Side-chain substitutions in a minibinder against a bacterial PIN domain protein

A largely helical surface that mixes leucines, alanines and glycine with polar and acidic groups poses a chemical problem: a binder must cover the nonpolar parts closely without leaving polar groups buried and unpaired. Here that surface belonged to a bacterial PIN domain-containing protein, and the binder was a three-helix design of 63 residues.

Target sequence: MKFWDSSAILPLLVEEASTPSALGYYENNPEIVAWWGTPVECASALARLEREAKLDSTEITLALGQLAALQAAWHEVQPLDGVRQIAQRLLRLHPLRAADSLQLAAALLVCEHRPKGWQFVCLDTRLSLAAEREGFMVIRNFAD

Starting binder: MTLEELTERFREGTPEERKEYMKLFIEIIEQLLKDADPSDDDRRRRLESRLRYLKRVYKVKNQ

Predicted structure:
Amino acid sequence: MKFWDSSAILPLLVEEASTPSALGYYENNPEIVAWWGTPVECASALARLEREAKLDSTEITLALGQLAALQAAWHEVQPLDGVRQIAQRLLRLHPLRAADSLQLAAALLVCEHRPKGWQFVCLDTRLSLAAEREGFMVIRNFAD
Amino acid sequence: MTLEELTERFREGTPEERKEYMKLFIEIIEQLLKDADPSDDDRRRRLESRLRYLKRVYKVKNQ
Repeated sequence: MKFWDSSAILPLLVEEASTPSALGYYENNPEIVAWWGTPVECASALARLEREAKLDSTEITLALGQLAALQAAWHEVQPLDGVRQIAQRLLRLHPLRAADSLQLAAALLVCEHRPKGWQFVCLDTRLSLAAEREGFMVIRNFAD
Repeated sequence: MTLEELTERFREGTPEERKEYMKLFIEIIEQLLKDADPSDDDRRRRLESRLRYLKRVYKVKNQ
């Protein structure tokens, strides 16, 4: 089972250096488990790219359409009380942003706190380290 | 239909409706590539990558 952090979803939505590897990895591993908040995190990153004029408004609208398509097909972890409780604990253990703690908490909830056999797909260094410390096999850079 | 309207309908659509809307997304990108400024290589590459992705992932019939 593969849990995808928003940092790993974004290269599927916009052309980045990691996009060729992300597309290849997704084609071979099309089943995604994702956090309920991931669409908001991706929308935030897309809005920033638009404000910075790195993508035009048409490209942003296309990316949002792609996000909707991925979301329609993924298994989404819902914002249950357990996710909040785990996230609050994780913030005391790892130097994470609130959004990252929710990502990792969602992954821990869906694997029922048994991360062995689960992969955490993530490009963010801090979140990747925290996920590794929680016992996940972290897929960095879509290669390993 | 505008791209924004299509995206909105996609979000609210049934699985069957989403298949049809994905064909429309592909058609829009193909038209954007036809209309693209040939000197803007980065934008063309981004649109081409998006098109390849959609065609592969959604297995839209292009025979």

All structures were predicted, and every effect came from comparing computed interfaces rather than from measurement. Each variant was built on the best design so far, called the incumbent, and judged against it. Substitutions always refer to the binder.

Variant 1. R50L replaced an arginine in helix 3 that hydrogen-bonded to the backbone of target L13 and L62 and lay against L13, A63 and Q66. The substitution was predicted to destabilize binding. The binder could not be placed reliably on the target, so the cause remained uncertain, although a branched, nonpolar side chain may have been a poor match for these backbone groups.

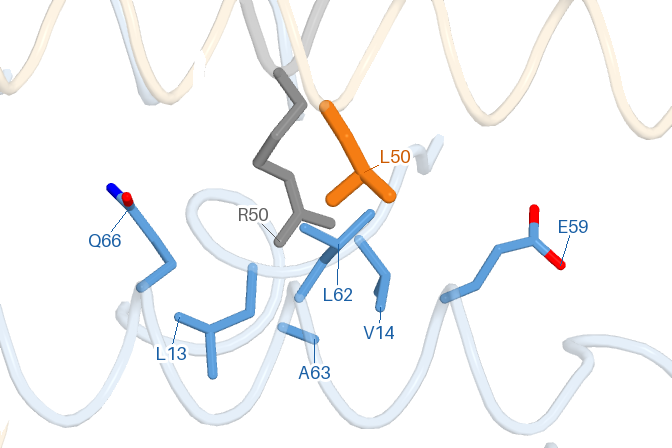
R50L near target L13, L62, A63 and Q66, with the old side chain gray, the new one orange and target residues blue, as in all close-ups. Here and below, any dashes link polar atoms that lie close in one sampled model; only those that persist from model to model count as bonds in the text.

Variant 2. I29K put lysine in place of a helix 2 isoleucine that rested against target L62. The prediction was a severely impaired binder. No dependable arrangement of the complex emerged, but the cost of stripping water from a charge beside a leucine offered a plausible explanation.

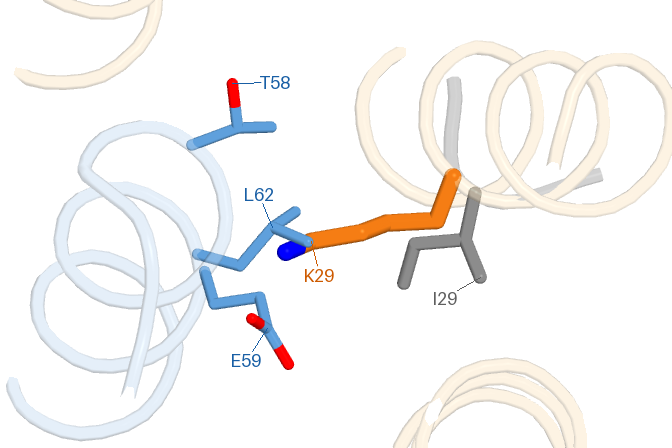
I29K laid onto the earlier design's pose, with target T58, E59 and L62.

Variant 3. L3K/R43K changed a helix 1 leucine that touched target T58, T61 and L62, and a helix 3 arginine that formed a salt bridge with target D56. Following these substitutions, the modelled complex was less stable. Its geometry was uncertain, and neither change could be blamed alone: the first put charge into a nonpolar contact, while the second kept a charge but altered its reach.

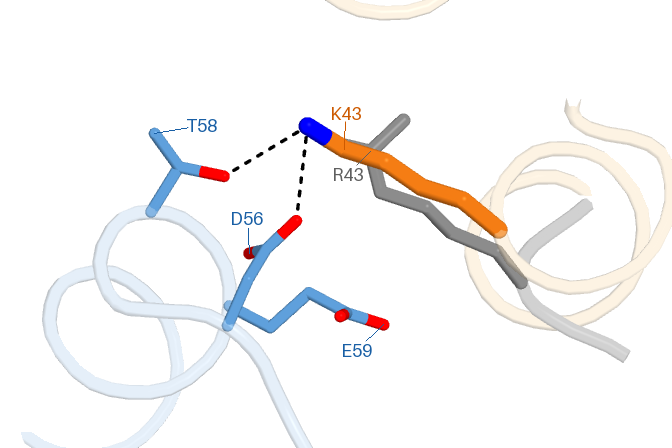
The R43K substitution beside target D56, T58 and E59.

Variant 4. E4A shortened a helix 1 glutamate that only grazed target T61. Relative to the incumbent, it gave an equivalent predicted binder and was not kept. Alanine grazed the same threonine, and binder R46 lost contact with target E15. The glutamate apparently contributed little in this setting.

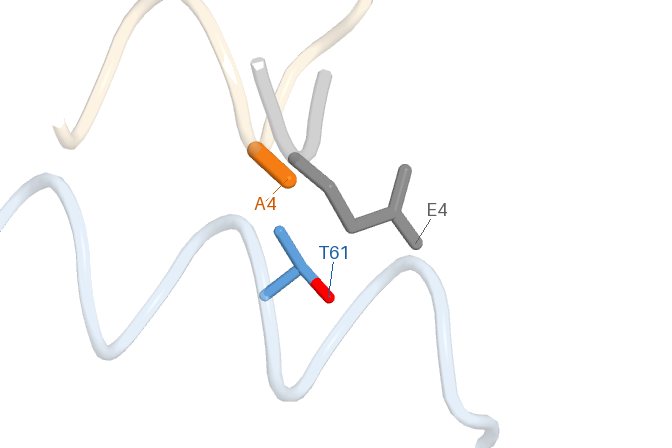
E4A beside target T61.

Variant 5. Y58F removed the hydroxyl from a helix 3 tyrosine that lay against target A69. The variant was expected to bind about as tightly as the incumbent, which stayed. Phenylalanine made no consistent target contact, while gains and losses appeared elsewhere along the helix: binder R50 met target L62 more closely, for example, and binder Y53 left target Y26. These shifts may have cancelled out.

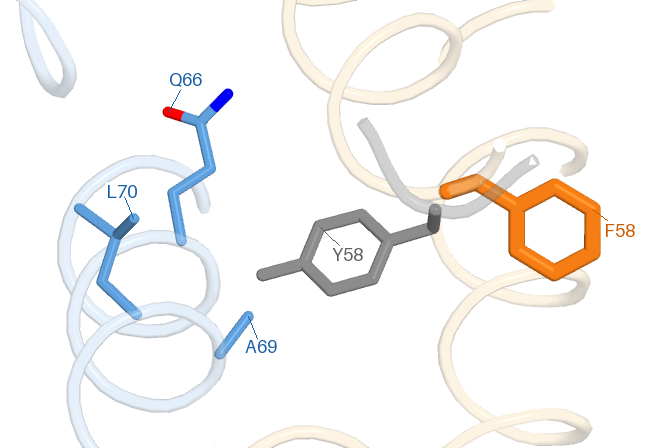
Y58F with target Q66, A69 and L70.

Variant 6. L54F exchanged a helix 3 leucine that touched target Q66 for an aromatic residue. In the model it appeared to enhance binding, and the variant became the incumbent. Phenylalanine kept that contact, and binder Y53 gained a hydrogen bond to the backbone of target Q66. Binder S49 and R50 settled against target E15 and L62, respectively, though some other contacts lapsed. The broader side chain probably seated the helix more favorably.

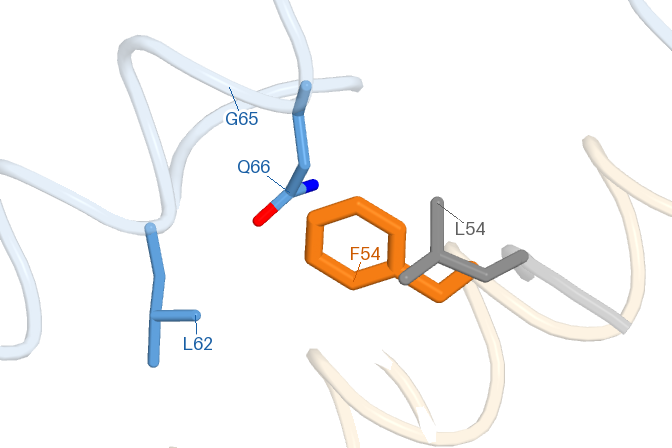
L54F with target L62, G65 and Q66.

Variant 7. L3F enlarged the helix 1 leucine, which now touched target T61 and L62. The computed effect on binding was destabilizing, so leucine stayed. Phenylalanine reached the same partners, and binder F25 even gained contact with target L62. The contacts did not explain the loss, although the rigid ring may have fitted less comfortably.

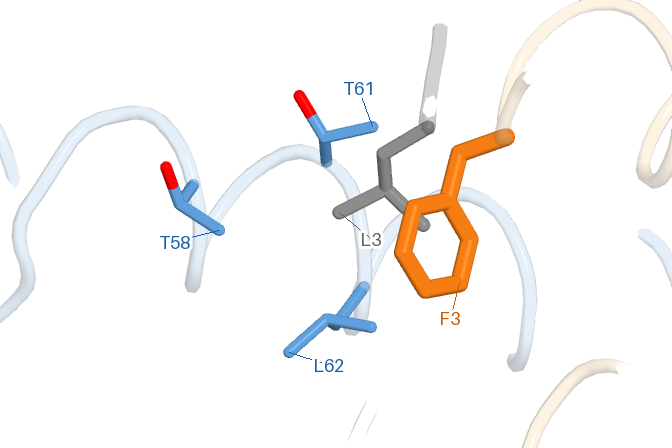
L3F beside target T58, T61 and L62.

Variant 8. T7V replaced a helix 1 threonine that lightly brushed target T61, L64 and G65. The result was a greatly improved binder by prediction, and it was carried forward. Valine sat against target G65; binder L32 regained target T58, while binder R50 drew away from target Q66. Valine resembles threonine in shape but has a methyl in place of the hydroxyl. It probably covered the exposed backbone at the glycine without the cost of burying a polar group.

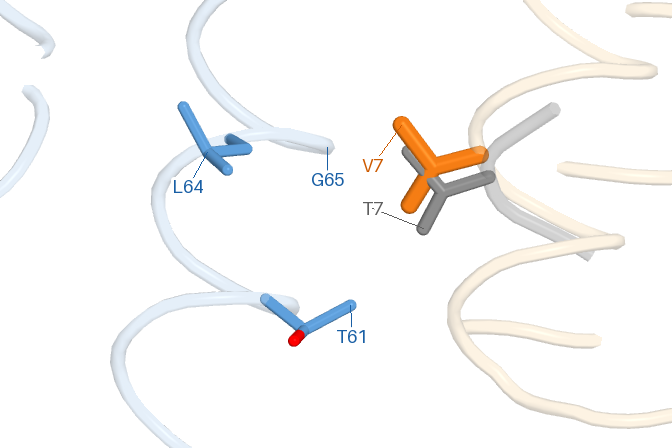
T7V with target T61, L64 and G65.

Variant 9. R56A truncated a helix 3 arginine that lay against target L23 and E27 and formed a salt bridge with the latter. After the substitution, the predicted complex was about equally stable, and the incumbent stood. Alanine still touched E27, and binder R52 took up contact with target L23. The salt bridge seemed dispensable, as ion pairs often are when water competes for both partners.

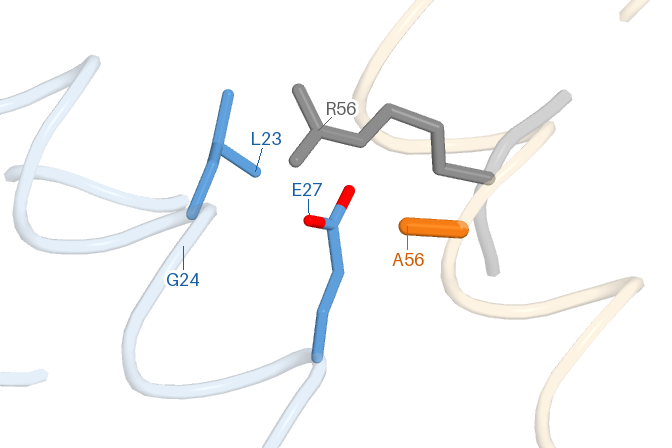
R56A with target L23, G24 and E27.

Variant 10. R43Q substituted a neutral amide for the arginine paired with target D56. Compared with the incumbent, this made a far poorer binder in the model. Glutamine found no lasting partner on the target, and new contacts elsewhere did not compensate. Unlike position 56, this position appeared to need a long, positively charged side chain, probably because it faced the neighboring acids D56 and E59 of the target.

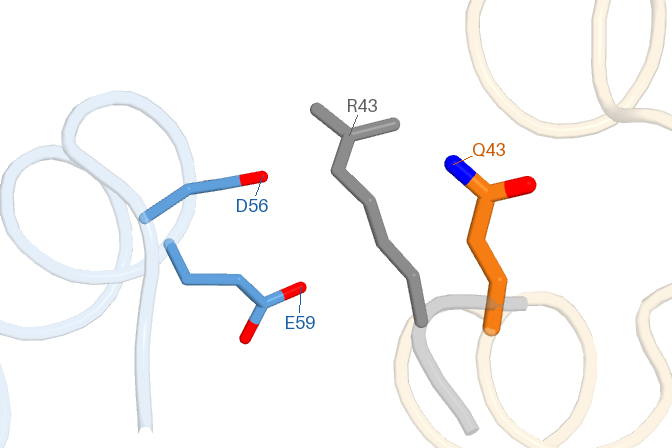
R43Q near target D56 and E59.

Variant 11. M22R replaced a helix 2 methionine that made only glancing contact with target A69. The variant was predicted to bind less tightly than the incumbent. Arginine did not engage the target consistently, and binder F54 and S49 lost close contact with target G65 and E15, respectively. Methionine may have supported the surrounding nonpolar side chains in a way that a charged residue could not.

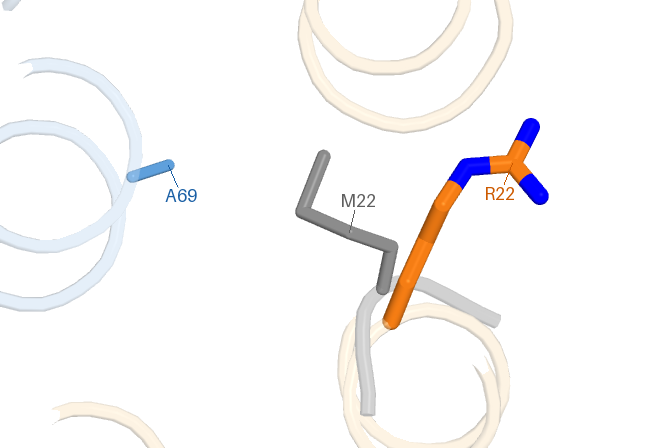
M22R beside target A69.

Variant 12. R56A/K61L again removed the arginine at target L23 and E27, and also replaced a helix 3 lysine that hydrogen-bonded to the backbone of target A69. As modelled, the pair enhanced binding, and both substitutions were kept. Binder A56 now touched target Y26, and binder L61 covered target A72 and A73. Binder F10 and M22 gained contacts with target A72 and A69, and binder E4 formed a hydrogen bond to target T61. Since R56A alone had been neutral on the same incumbent, the gain probably came from leucine meeting the alanine patch, though the two changes may have cooperated.

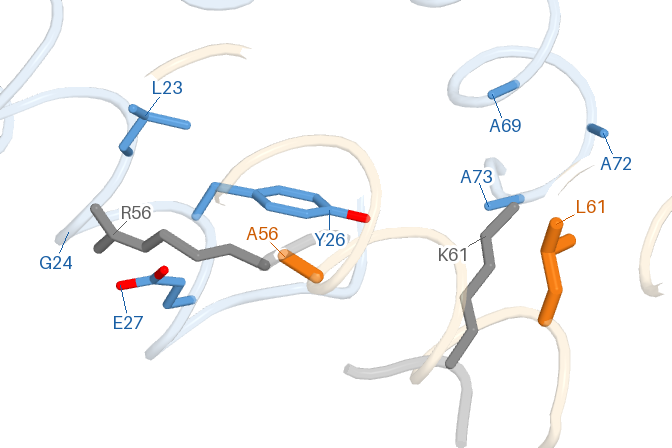
R56A/K61L with target L23, Y26, E27, A69, A72 and A73.

Variant 13. Y53G removed a helix 3 side chain that touched target L12, L23 and Q66 and hydrogen-bonded to the backbone of Q66. The change was computed to stabilize binding, giving a new incumbent. Glycine scarcely reached the target, but binder R46, R50 and V60 gained contacts with target L55, A63 and Y26, respectively. Glycine usually costs a helix some stability, so the result suggested that the bulky ring had been keeping its neighbors from settling onto the target.

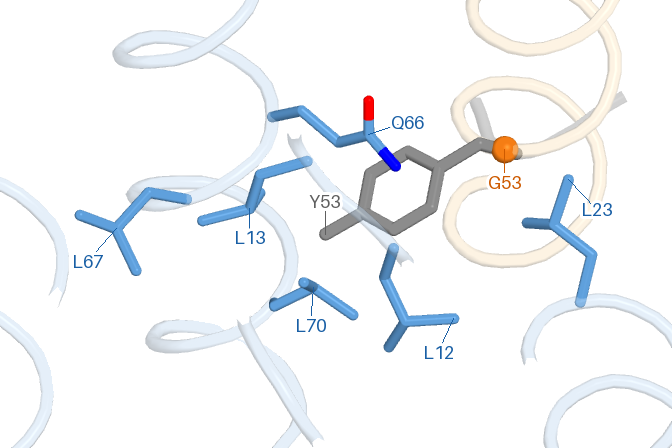
Y53G among target L12, L13, L23, Q66, L67 and L70.

Variant 14. I29W placed tryptophan at the helix 2 position where isoleucine met target L62. The model indicated a greatly impaired binder. Tryptophan still touched that leucine, but binder R50 lost its contact there, and binder R45 and R46 parted from target E15. The large ring may have displaced helix 3. Together with I29K, this pointed to a need for both modest size and nonpolar character.

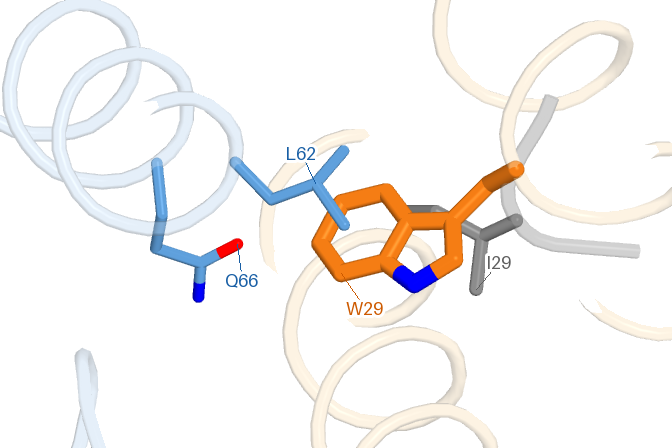
I29W beside target L62 and Q66.

Variant 15. L32M changed a helix 2 leucine at the fringe of target T58 and L62. With methionine there, the computed complex was about as stable as before, and leucine was retained. Methionine made fuller contact with target L62, while binder F25 lost contact with target G65, so one interaction may simply have been traded for another.

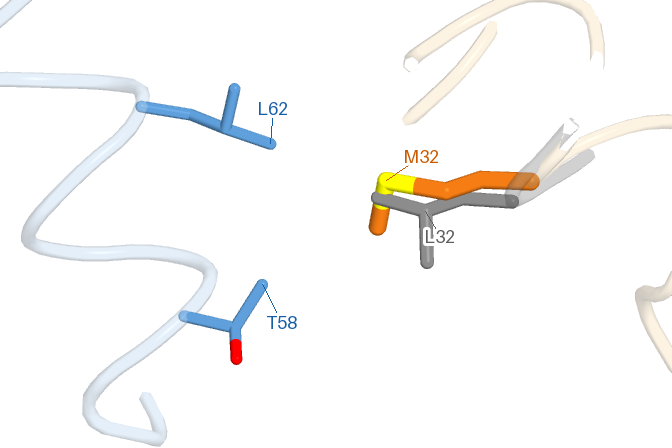
L32M with target T58 and L62.

Variant 16. R50S shortened the arginine that now hydrogen-bonded to target Q66 and the L13 backbone and lay against L62 and A63. Relative to the incumbent, the predicted binder was equivalent, and arginine stayed. Serine only skimmed target L62, but binder R45 formed a salt bridge with target E15, and the backbone of binder G53 hydrogen-bonded to target Q66. These contacts may have compensated. The contrast with R50L could have reflected either serine's small, polar character or the intervening substitutions.

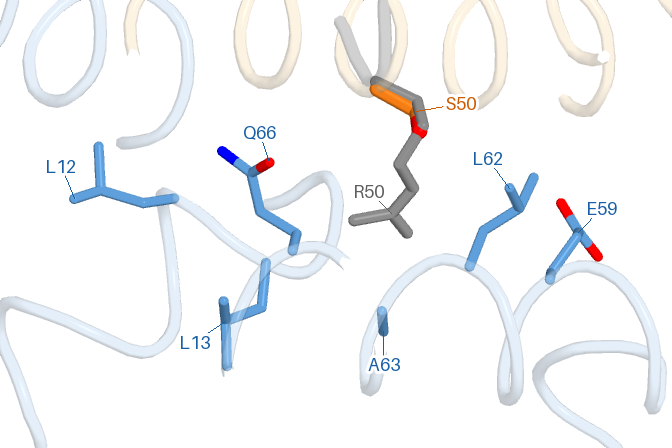
R50S near target L13, L62, A63 and Q66.

Variant 17. V7L lengthened the helix 1 side chain that covered target G65. The variant was expected to bind about as tightly as the incumbent, so valine remained. Leucine lay against target T61 and L64 instead, and binder L3 gained contact with target T58. Read alongside T7V, this suggested that nonpolar character mattered more here than exact shape.

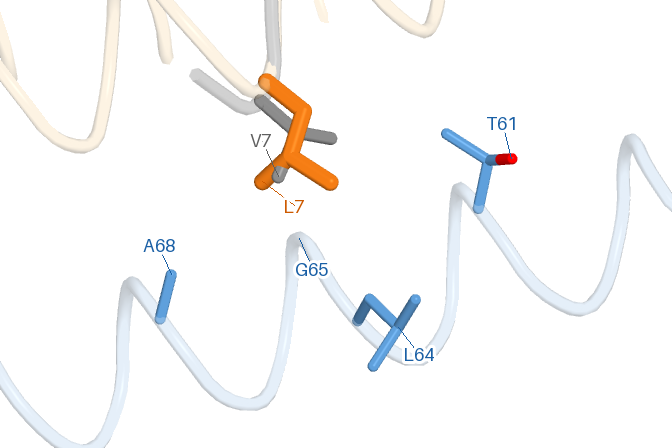
V7L with target T61, L64, G65 and A68.

The best design overall was variant 13, which carried T7V/Y53G/L54F/R56A/K61L. Its predicted binding was far better than that of the starting binder, and its interface was modelled with confidence.

Final binder: MTLEELVERFREGTPEERKEYMKLFIEIIEQLLKDADPSDDDRRRRLESRLRGFKAVYKVLNQ

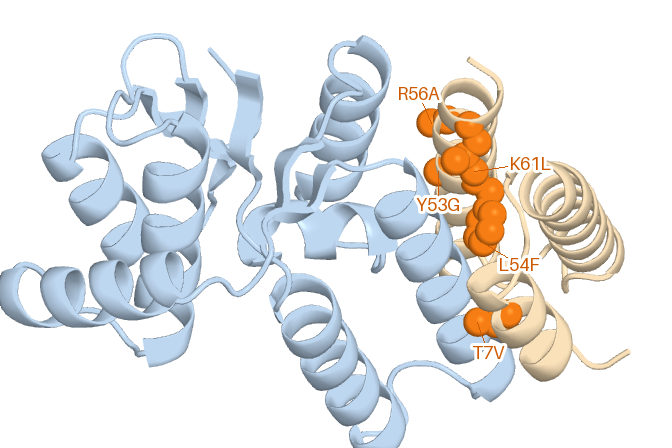
The whole final complex, with the target pale blue, the binder pale orange and the side chains that differ from the start as orange spheres.

The predictions favored a nonpolar binder face along the target helix running from T58 to A73. Binder L3 and I29 met target L62 and fared best as medium-sized aliphatic residues. Position 7 accepted valine or leucine in preference to threonine, phenylalanine at 54 suited target G65 and Q66, and leucine at 61 appeared to suit target A72 and A73. Methionine was preferred to arginine at 22. Binder F10, F25 and V57 also lined this face, but were never varied.

Among the charged positions, the predictions most clearly favored arginine at 43, opposite target D56 and E59. Position 56 did not need its salt bridge, and position 50 accepted arginine or serine in the final setting. At 53, glycine was preferred to tyrosine despite the ring's many contacts. The changes to avoid were neutralizing position 43, adding charge to the nonpolar face, placing aromatic rings at 3 or 29 and, at least in the starting design, putting leucine at 50.